Scientist: This site on bacterial 3-hydroxyanthranilate 3,4-dioxygenase puts a strand's polar backbone beside greasy side chains and a partly charged helical surface. How does one minibinder satisfy them all?

The target is: MSSLKAFSLKQWIDEHRHLLKPPVGNQVVWEDTDTIVMIVGGPNKRKDFHINETEEFFHQLEGDIVLRIKEGDEYRDIDIREGDVMLLPPGIPHSPQRGAGTVGMVVERKRSAAMEDQFVVFCEECDHQVFHSQFHLVDIVRQLKPLMENFWADEAKRTCSNCGAVVQPAVKSD

The starting binder is: ESMMAKVARDPRLMRAFLNDLFGGSPVVDDIVRATVLDFKPLPKNIDAGRVKLRLEFKDGSILTVETNYNFN

Predicted starting complex, target first:
Amino acid sequence: MSSLKAFSLKQWIDEHRHLLKPPVGNQVVWEDTDTIVMIVGGPNKRKDFHINETEEFFHQLEGDIVLRIKEGDEYRDIDIREGDVMLLPPGIPHSPQRGAGTVGMVVERKRSAAMEDQFVVFCEECDHQVFHSQFHLVDIVRQLKPLMENFWADEAKRTCSNCGAVVQPAVKSD
Amino acid sequence: ESMMAKVARDPRLMRAFLNDLFGGSPVVDDIVRATVLDFKPLPKNIDAGRVKLRLEFKDGSILTVETNYNFN
Repeated sequence: MSSLKAFSLKQWIDEHRHLLKPPVGNQVVWEDTDTIVMIVGGPNKRKDFHINETEEFFHQLEGDIVLRIKEGDEYRDIDIREGDVMLLPPGIPHSPQRGAGTVGMVVERKRSAAMEDQFVVFCEECDHQVFHSQFHLVDIVRQLKPLMENFWADEAKRTCSNCGAVVQPAVKSD
Repeated sequence: ESMMAKVARDPRLMRAFLNDLFGGSPVVDDIVRATVLDFKPLPKNIDAGRVKLRLEFKDGSILTVETNYNFN
């Protein structure tokens, strides 16, 4: 639990930089809180989309990212430049594209018991959902990780059943 | 009868299916209940298609997954 004391986020980031890149990638600032403040590094380029029933607040602290969102059948890329903020409404499928050396802050809310999160992979040719998962909160992350890793490793699972196109894994940059 | 229908009612076939789905991860040992909610075979292949699963884990967490299957 945090103390009732302000501290330098800049210094905190400097002390945790080794965790703001692969394999870890991100850190929560305070554990077990209703407001979740997460510091997120890179590189991390993703093709899966997240659907959150709560808002997500983005603030880029170092470097720029692109937040890809899906509105209906269309994709839109939102640049979030260093110093920019953005509040993402609930329910919008989104996929952050984070380059090496970037540092962002994402603020989320603790989910209520009735809320579920989703991850979706869309066919890049016909928009069919090639993968969909739905679960309550991040305590399922341990179970979801090997499922998603195997999905990306297995071409048959990545093959769209509607049109036959294969979703290729994101190319690791950097 | 399709293989997915057999998986839906046979715990040993379901465990084999889950091991494949999770890439052999030991996380499968934490699944206490697996239910096929729905499956849709491809028109020309009774043993490939899409399946929707509900997975209940020892810690009470629930994961619903919709993904492809192929038994050929």

Colleague: It has to balance hydrogen bonding with nonpolar packing. Every structure and outcome here is a model's prediction, not an experimental measurement.

Scientist: What does F22R+G23T do to the binder?

Colleague: It is expected to hurt. In helix 2, R22 still touches target L147 and adds P146 and a hydrogen bond to R142's backbone, while loop residue T23 settles against N150. Nonpolar L147 may prefer phenylalanine, or the loop may need glycine's flexibility.

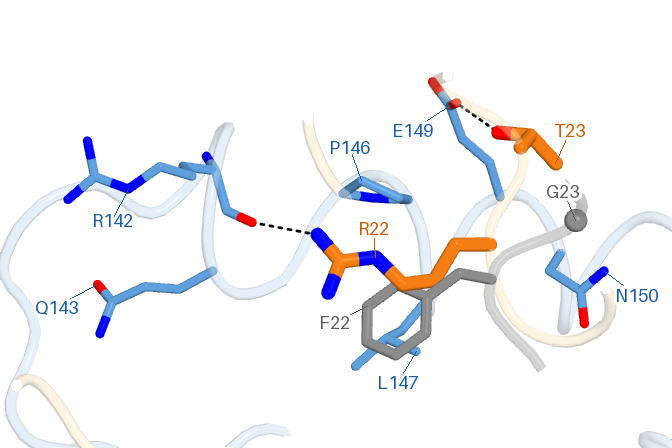
F22R+G23T near target R142, P146, L147 and N150, with old side chains gray, new ones orange and target residues blue. Each close-up shows one of several predicted models, with close polar atoms joined by dashes; some don't hold up in repeat predictions, and the text doesn't count them.

Scientist: And L21D+L42F?

Colleague: Computed binding holds steady. In helix 2, D21 gives up packing on target L147 and forms a salt bridge with K157, which binder D20 loses, so the changes may offset. On strand 1, F42 meets target S161 as leucine does.

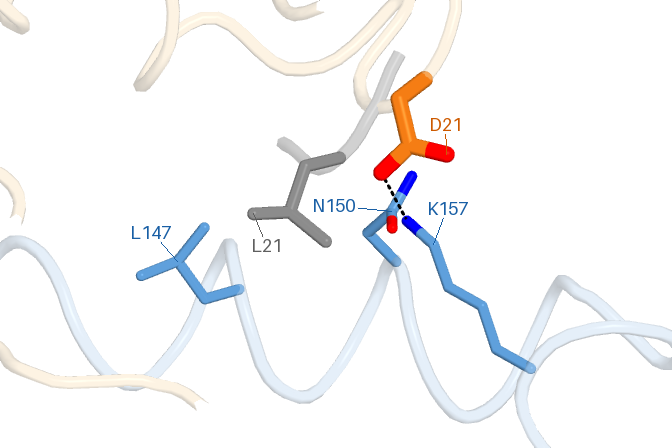
L21D beside target L147, N150 and K157.

Scientist: What about L21Y+S61Y?

Colleague: It comes out far behind in the prediction. Y21 keeps target L147 and K157, but strand 3's Y61 trades a hydrogen bond to Q143 for packing on V138 and R142. Binder D20 loses its bonds to N150 and K157, suggesting that the added bulk shifts helix 2.

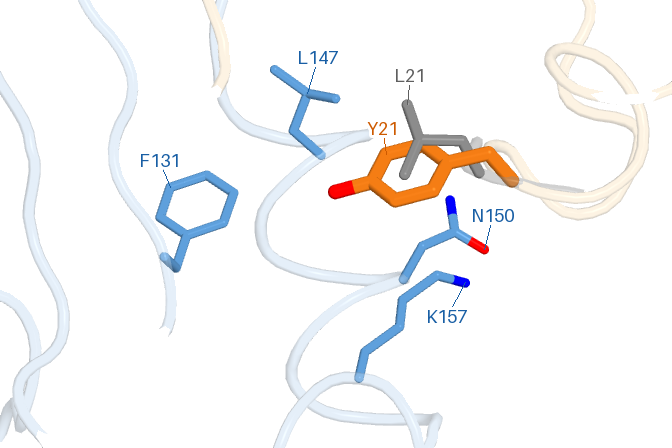
L21Y among target F131, L147, N150 and K157.

Scientist: How does D30Q+T64H fare?

Colleague: The prediction barely moves. Helix 3 loses its salt bridge to target R142, which therefore looks dispensable. On strand 3, H64 keeps the backbone pairing with target Q134, a bond that needs no particular side chain.

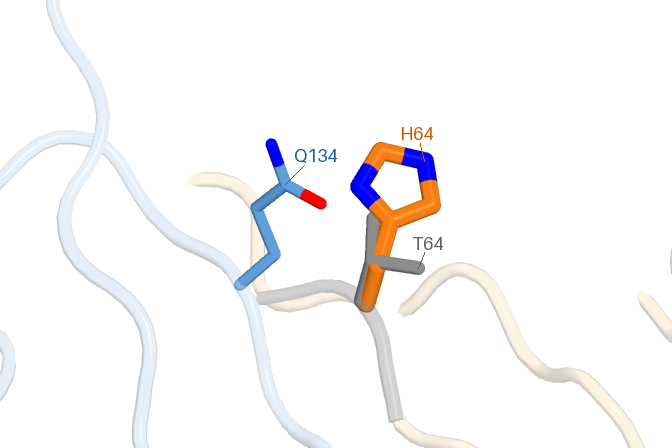
T64H opposite target Q134.

Scientist: And G23L+E66P?

Colleague: Computed binding drops sharply, and the model cannot place the binder reliably. E66 on strand 3 pairs with target H132's backbone, and proline lacks the amide hydrogen for that. Replacing the loop glycine near target N150 could also contribute.

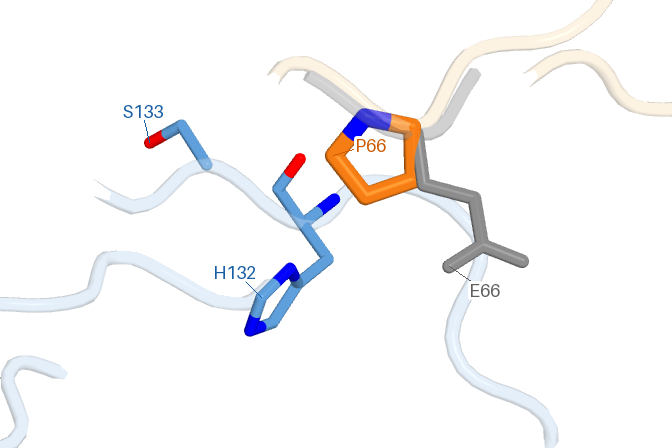
E66P, overlaid on the earlier design's pose, beside target H132 and S133.

Scientist: What happens with R50T+N68P?

Colleague: It comes out level in the prediction. On strand 2, T50 replaces arginine's broad contact with target H128, Q129 and V130 by a hydrogen bond to S161. On strand 3, P68 exchanges hydrogen bonds to the K157 and T159 backbone for packing on V130 and K157.

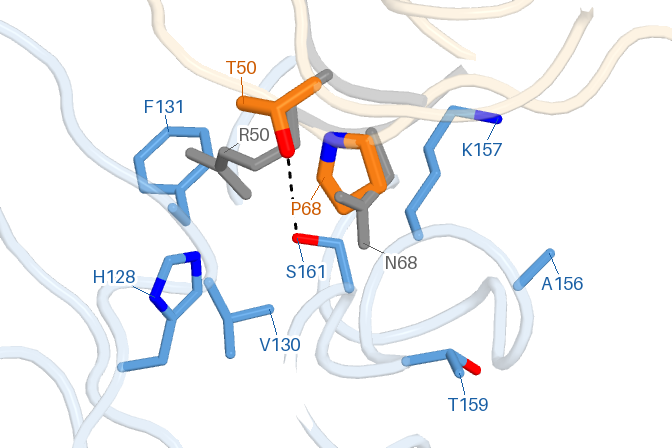
R50T+N68P near target V130, K157, T159 and S161.

Scientist: And F57W+E66D?

Colleague: Computed binding goes up, making this design the current lead. On strand 2, W57 keeps target Q143 but leaves I140, while D66 preserves the pairing with H132. Binder T67 now packs against F131, and N68 and Y69 against K157, although the D20 and D30 salt bridges disappear. Strand 3 may sit better, but neither substitution can take sole credit.

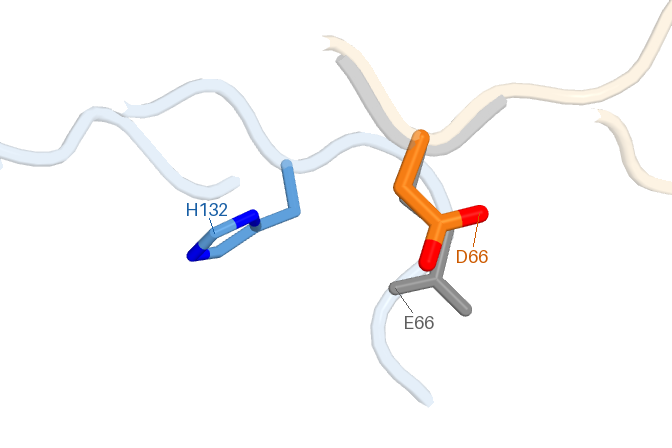
E66D opposite target H132.

Scientist: What does R50Q+K52R do on that background?

Colleague: It is expected to hurt. Q50 keeps the hydrogen bond to target Q129's backbone and adds one to H128, while position 52, also on strand 2, has no lasting contact either way. Binder T67 leaves F131, but the contacts offer no clear explanation.

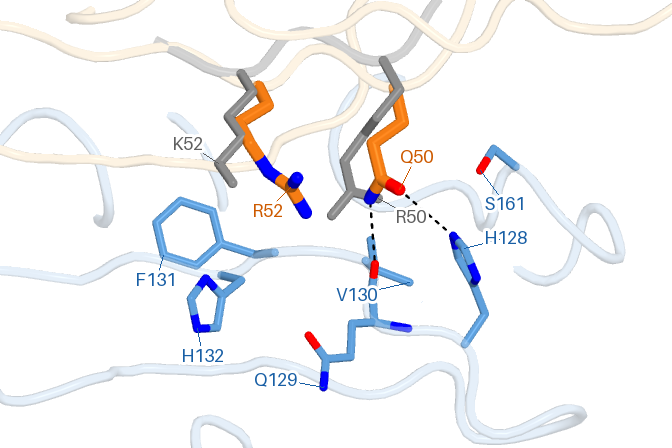
R50Q+K52R near target H128, Q129, V130 and S161.

Scientist: And L21I+L63P?

Colleague: Computed binding goes down. I21 keeps leucine's contacts with target L147 and N150. P63 retains F135 but loses I140, and proline may distort strand 3 just beside its pairing with Q134.

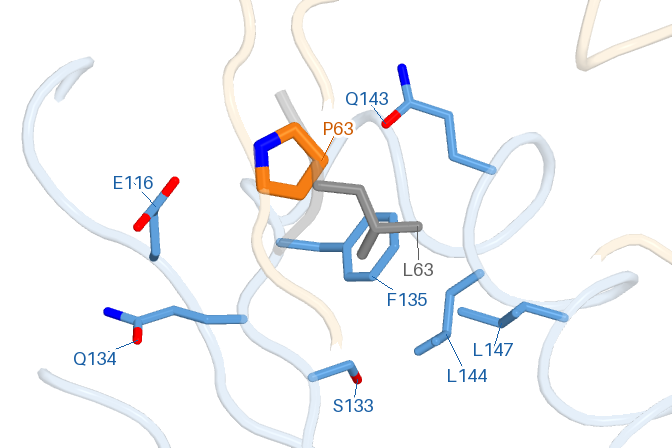
L63P near target Q134, F135 and Q143.

Scientist: How about D20T+D66P?

Colleague: It falls far behind in the prediction, with no trustworthy binding arrangement. D20 in helix 2 normally bonds to target N150 through its backbone, which threonine could also do. Both designs with proline at 66 lose their placement, pointing to disrupted pairing with H132.

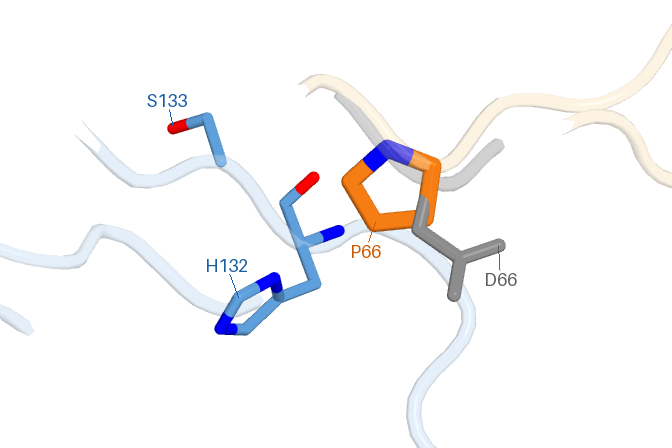
D66P, overlaid on the earlier design's pose, beside target H132 and S133.

Scientist: And V27I+L63Y?

Colleague: Computed binding is essentially unchanged. In helix 3, I27 adds target R142 to its Q143 contact. Y63 keeps F135, exchanges I140 for Q143 and L144, and hydrogen-bonds to Q143. The ring seems to fit, but the extra contacts bring no net gain.

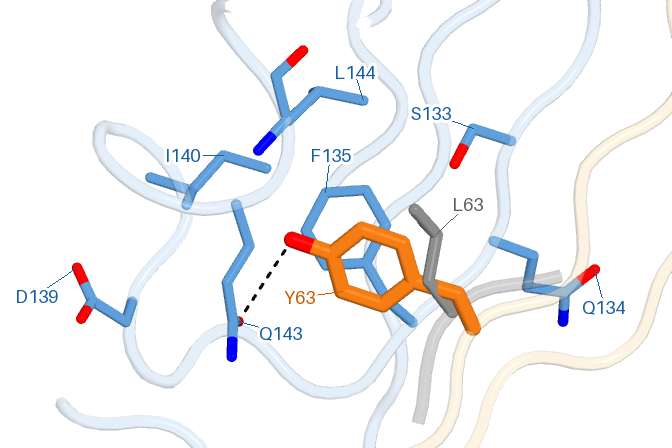
L63Y among target F135, I140, Q143 and L144.

Scientist: What about R50Y+N68Y?

Colleague: It is expected to hurt badly. Y50 lies against target V130 and S161, and Y68 against A156 and K157, but the hydrogen bonds to the Q129, K157 and T159 backbone are gone. Binder V27 and W57 also leave Q143, so the rings may be displacing the binder.

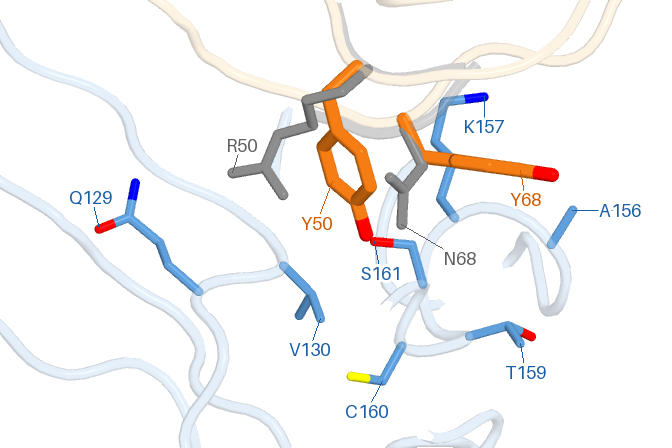
R50Y+N68Y near target V130, A156, K157 and S161.

Scientist: And R50Q+Y69Q?

Colleague: It comes out far ahead in the prediction and becomes the current lead. Q50 keeps target Q129's backbone and adds hydrogen bonds to H128 and S161, polar partners that suit an amide. On strand 3, Q69 only grazes K157, where tyrosine rests against it. Since R50Q falls behind when paired with K52R, its partner substitution evidently matters.

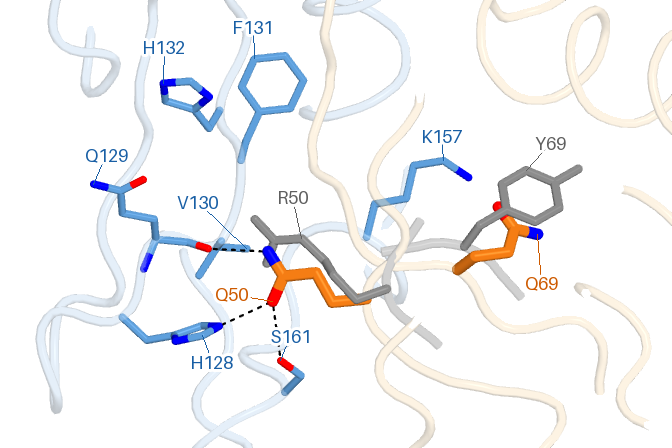
R50Q+Y69Q near target H128, Q129, K157 and S161.

Scientist: What does W57T+N68Y do from there?

Colleague: Computed binding goes down. T57 still touches target Q143, while Y68 trades its backbone partners for packing on T159 and S161. Binder Q50 loses its bonds to H128 and Q129. Because proline at 68 is tolerated alongside R50T, tyrosine's bulk is a plausible cause, though losing tryptophan may matter too.

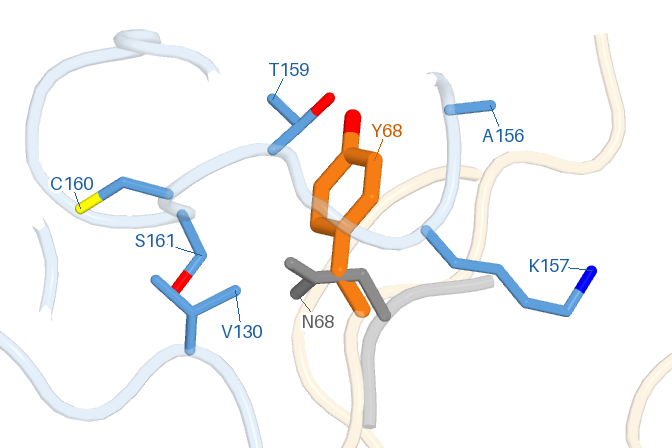
N68Y near target K157, T159 and S161.

Scientist: And L42F+L63H?

Colleague: It comes out behind in the prediction. F42 still meets target S161. H63 keeps F135 and gains hydrogen bonds to S133 and Q143's backbone, but binder V65 loses F131 and W57 loses Q143. With L42F tolerated earlier, polar histidine in this greasy patch is the likelier cause.

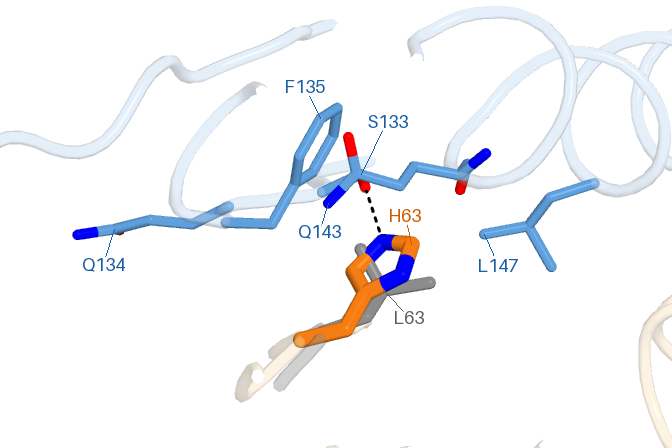
L63H among target S133, F135, Q143 and L147.

Scientist: Which design is best overall?

Colleague: The one carrying F57W+E66D+R50Q+Y69Q, which comes out far ahead of the start, with a confidently predicted interface.

Its sequence is: ESMMAKVARDPRLMRAFLNDLFGGSPVVDDIVRATVLDFKPLPKNIDAGQVKLRLEWKDGSILTVDTNQNFN

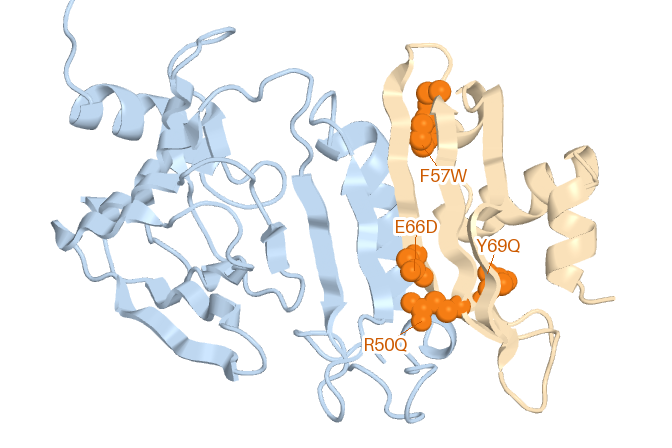
The final complex, with the target pale blue, the binder pale orange and side chains changed from the start as orange spheres.

Scientist: So what does this target want from a binder?

Colleague: The predictions favor an intact strand pairing, with binder positions 64 and 66 bonded to the backbone of target Q134 and H132. Beside it, they favor nonpolar side chains: binder L63 on target F135, V65 on F131 and L147, L21 and F22 on L147, and V27 on P146, with W57 against Q143. The polar end suits amides, with binder Q50 reaching target H128, Q129 and S161, and N68 reaching the K157 and T159 backbone. Q50 is favored together with Q69.

Since the substitutions come in pairs, individual blame is inferred. The clearest thing to avoid is proline at 66, followed by tyrosine at 68 and proline or histidine at 63. A salt bridge to target R142 looks optional, and extra contacts alone do not raise predicted binding.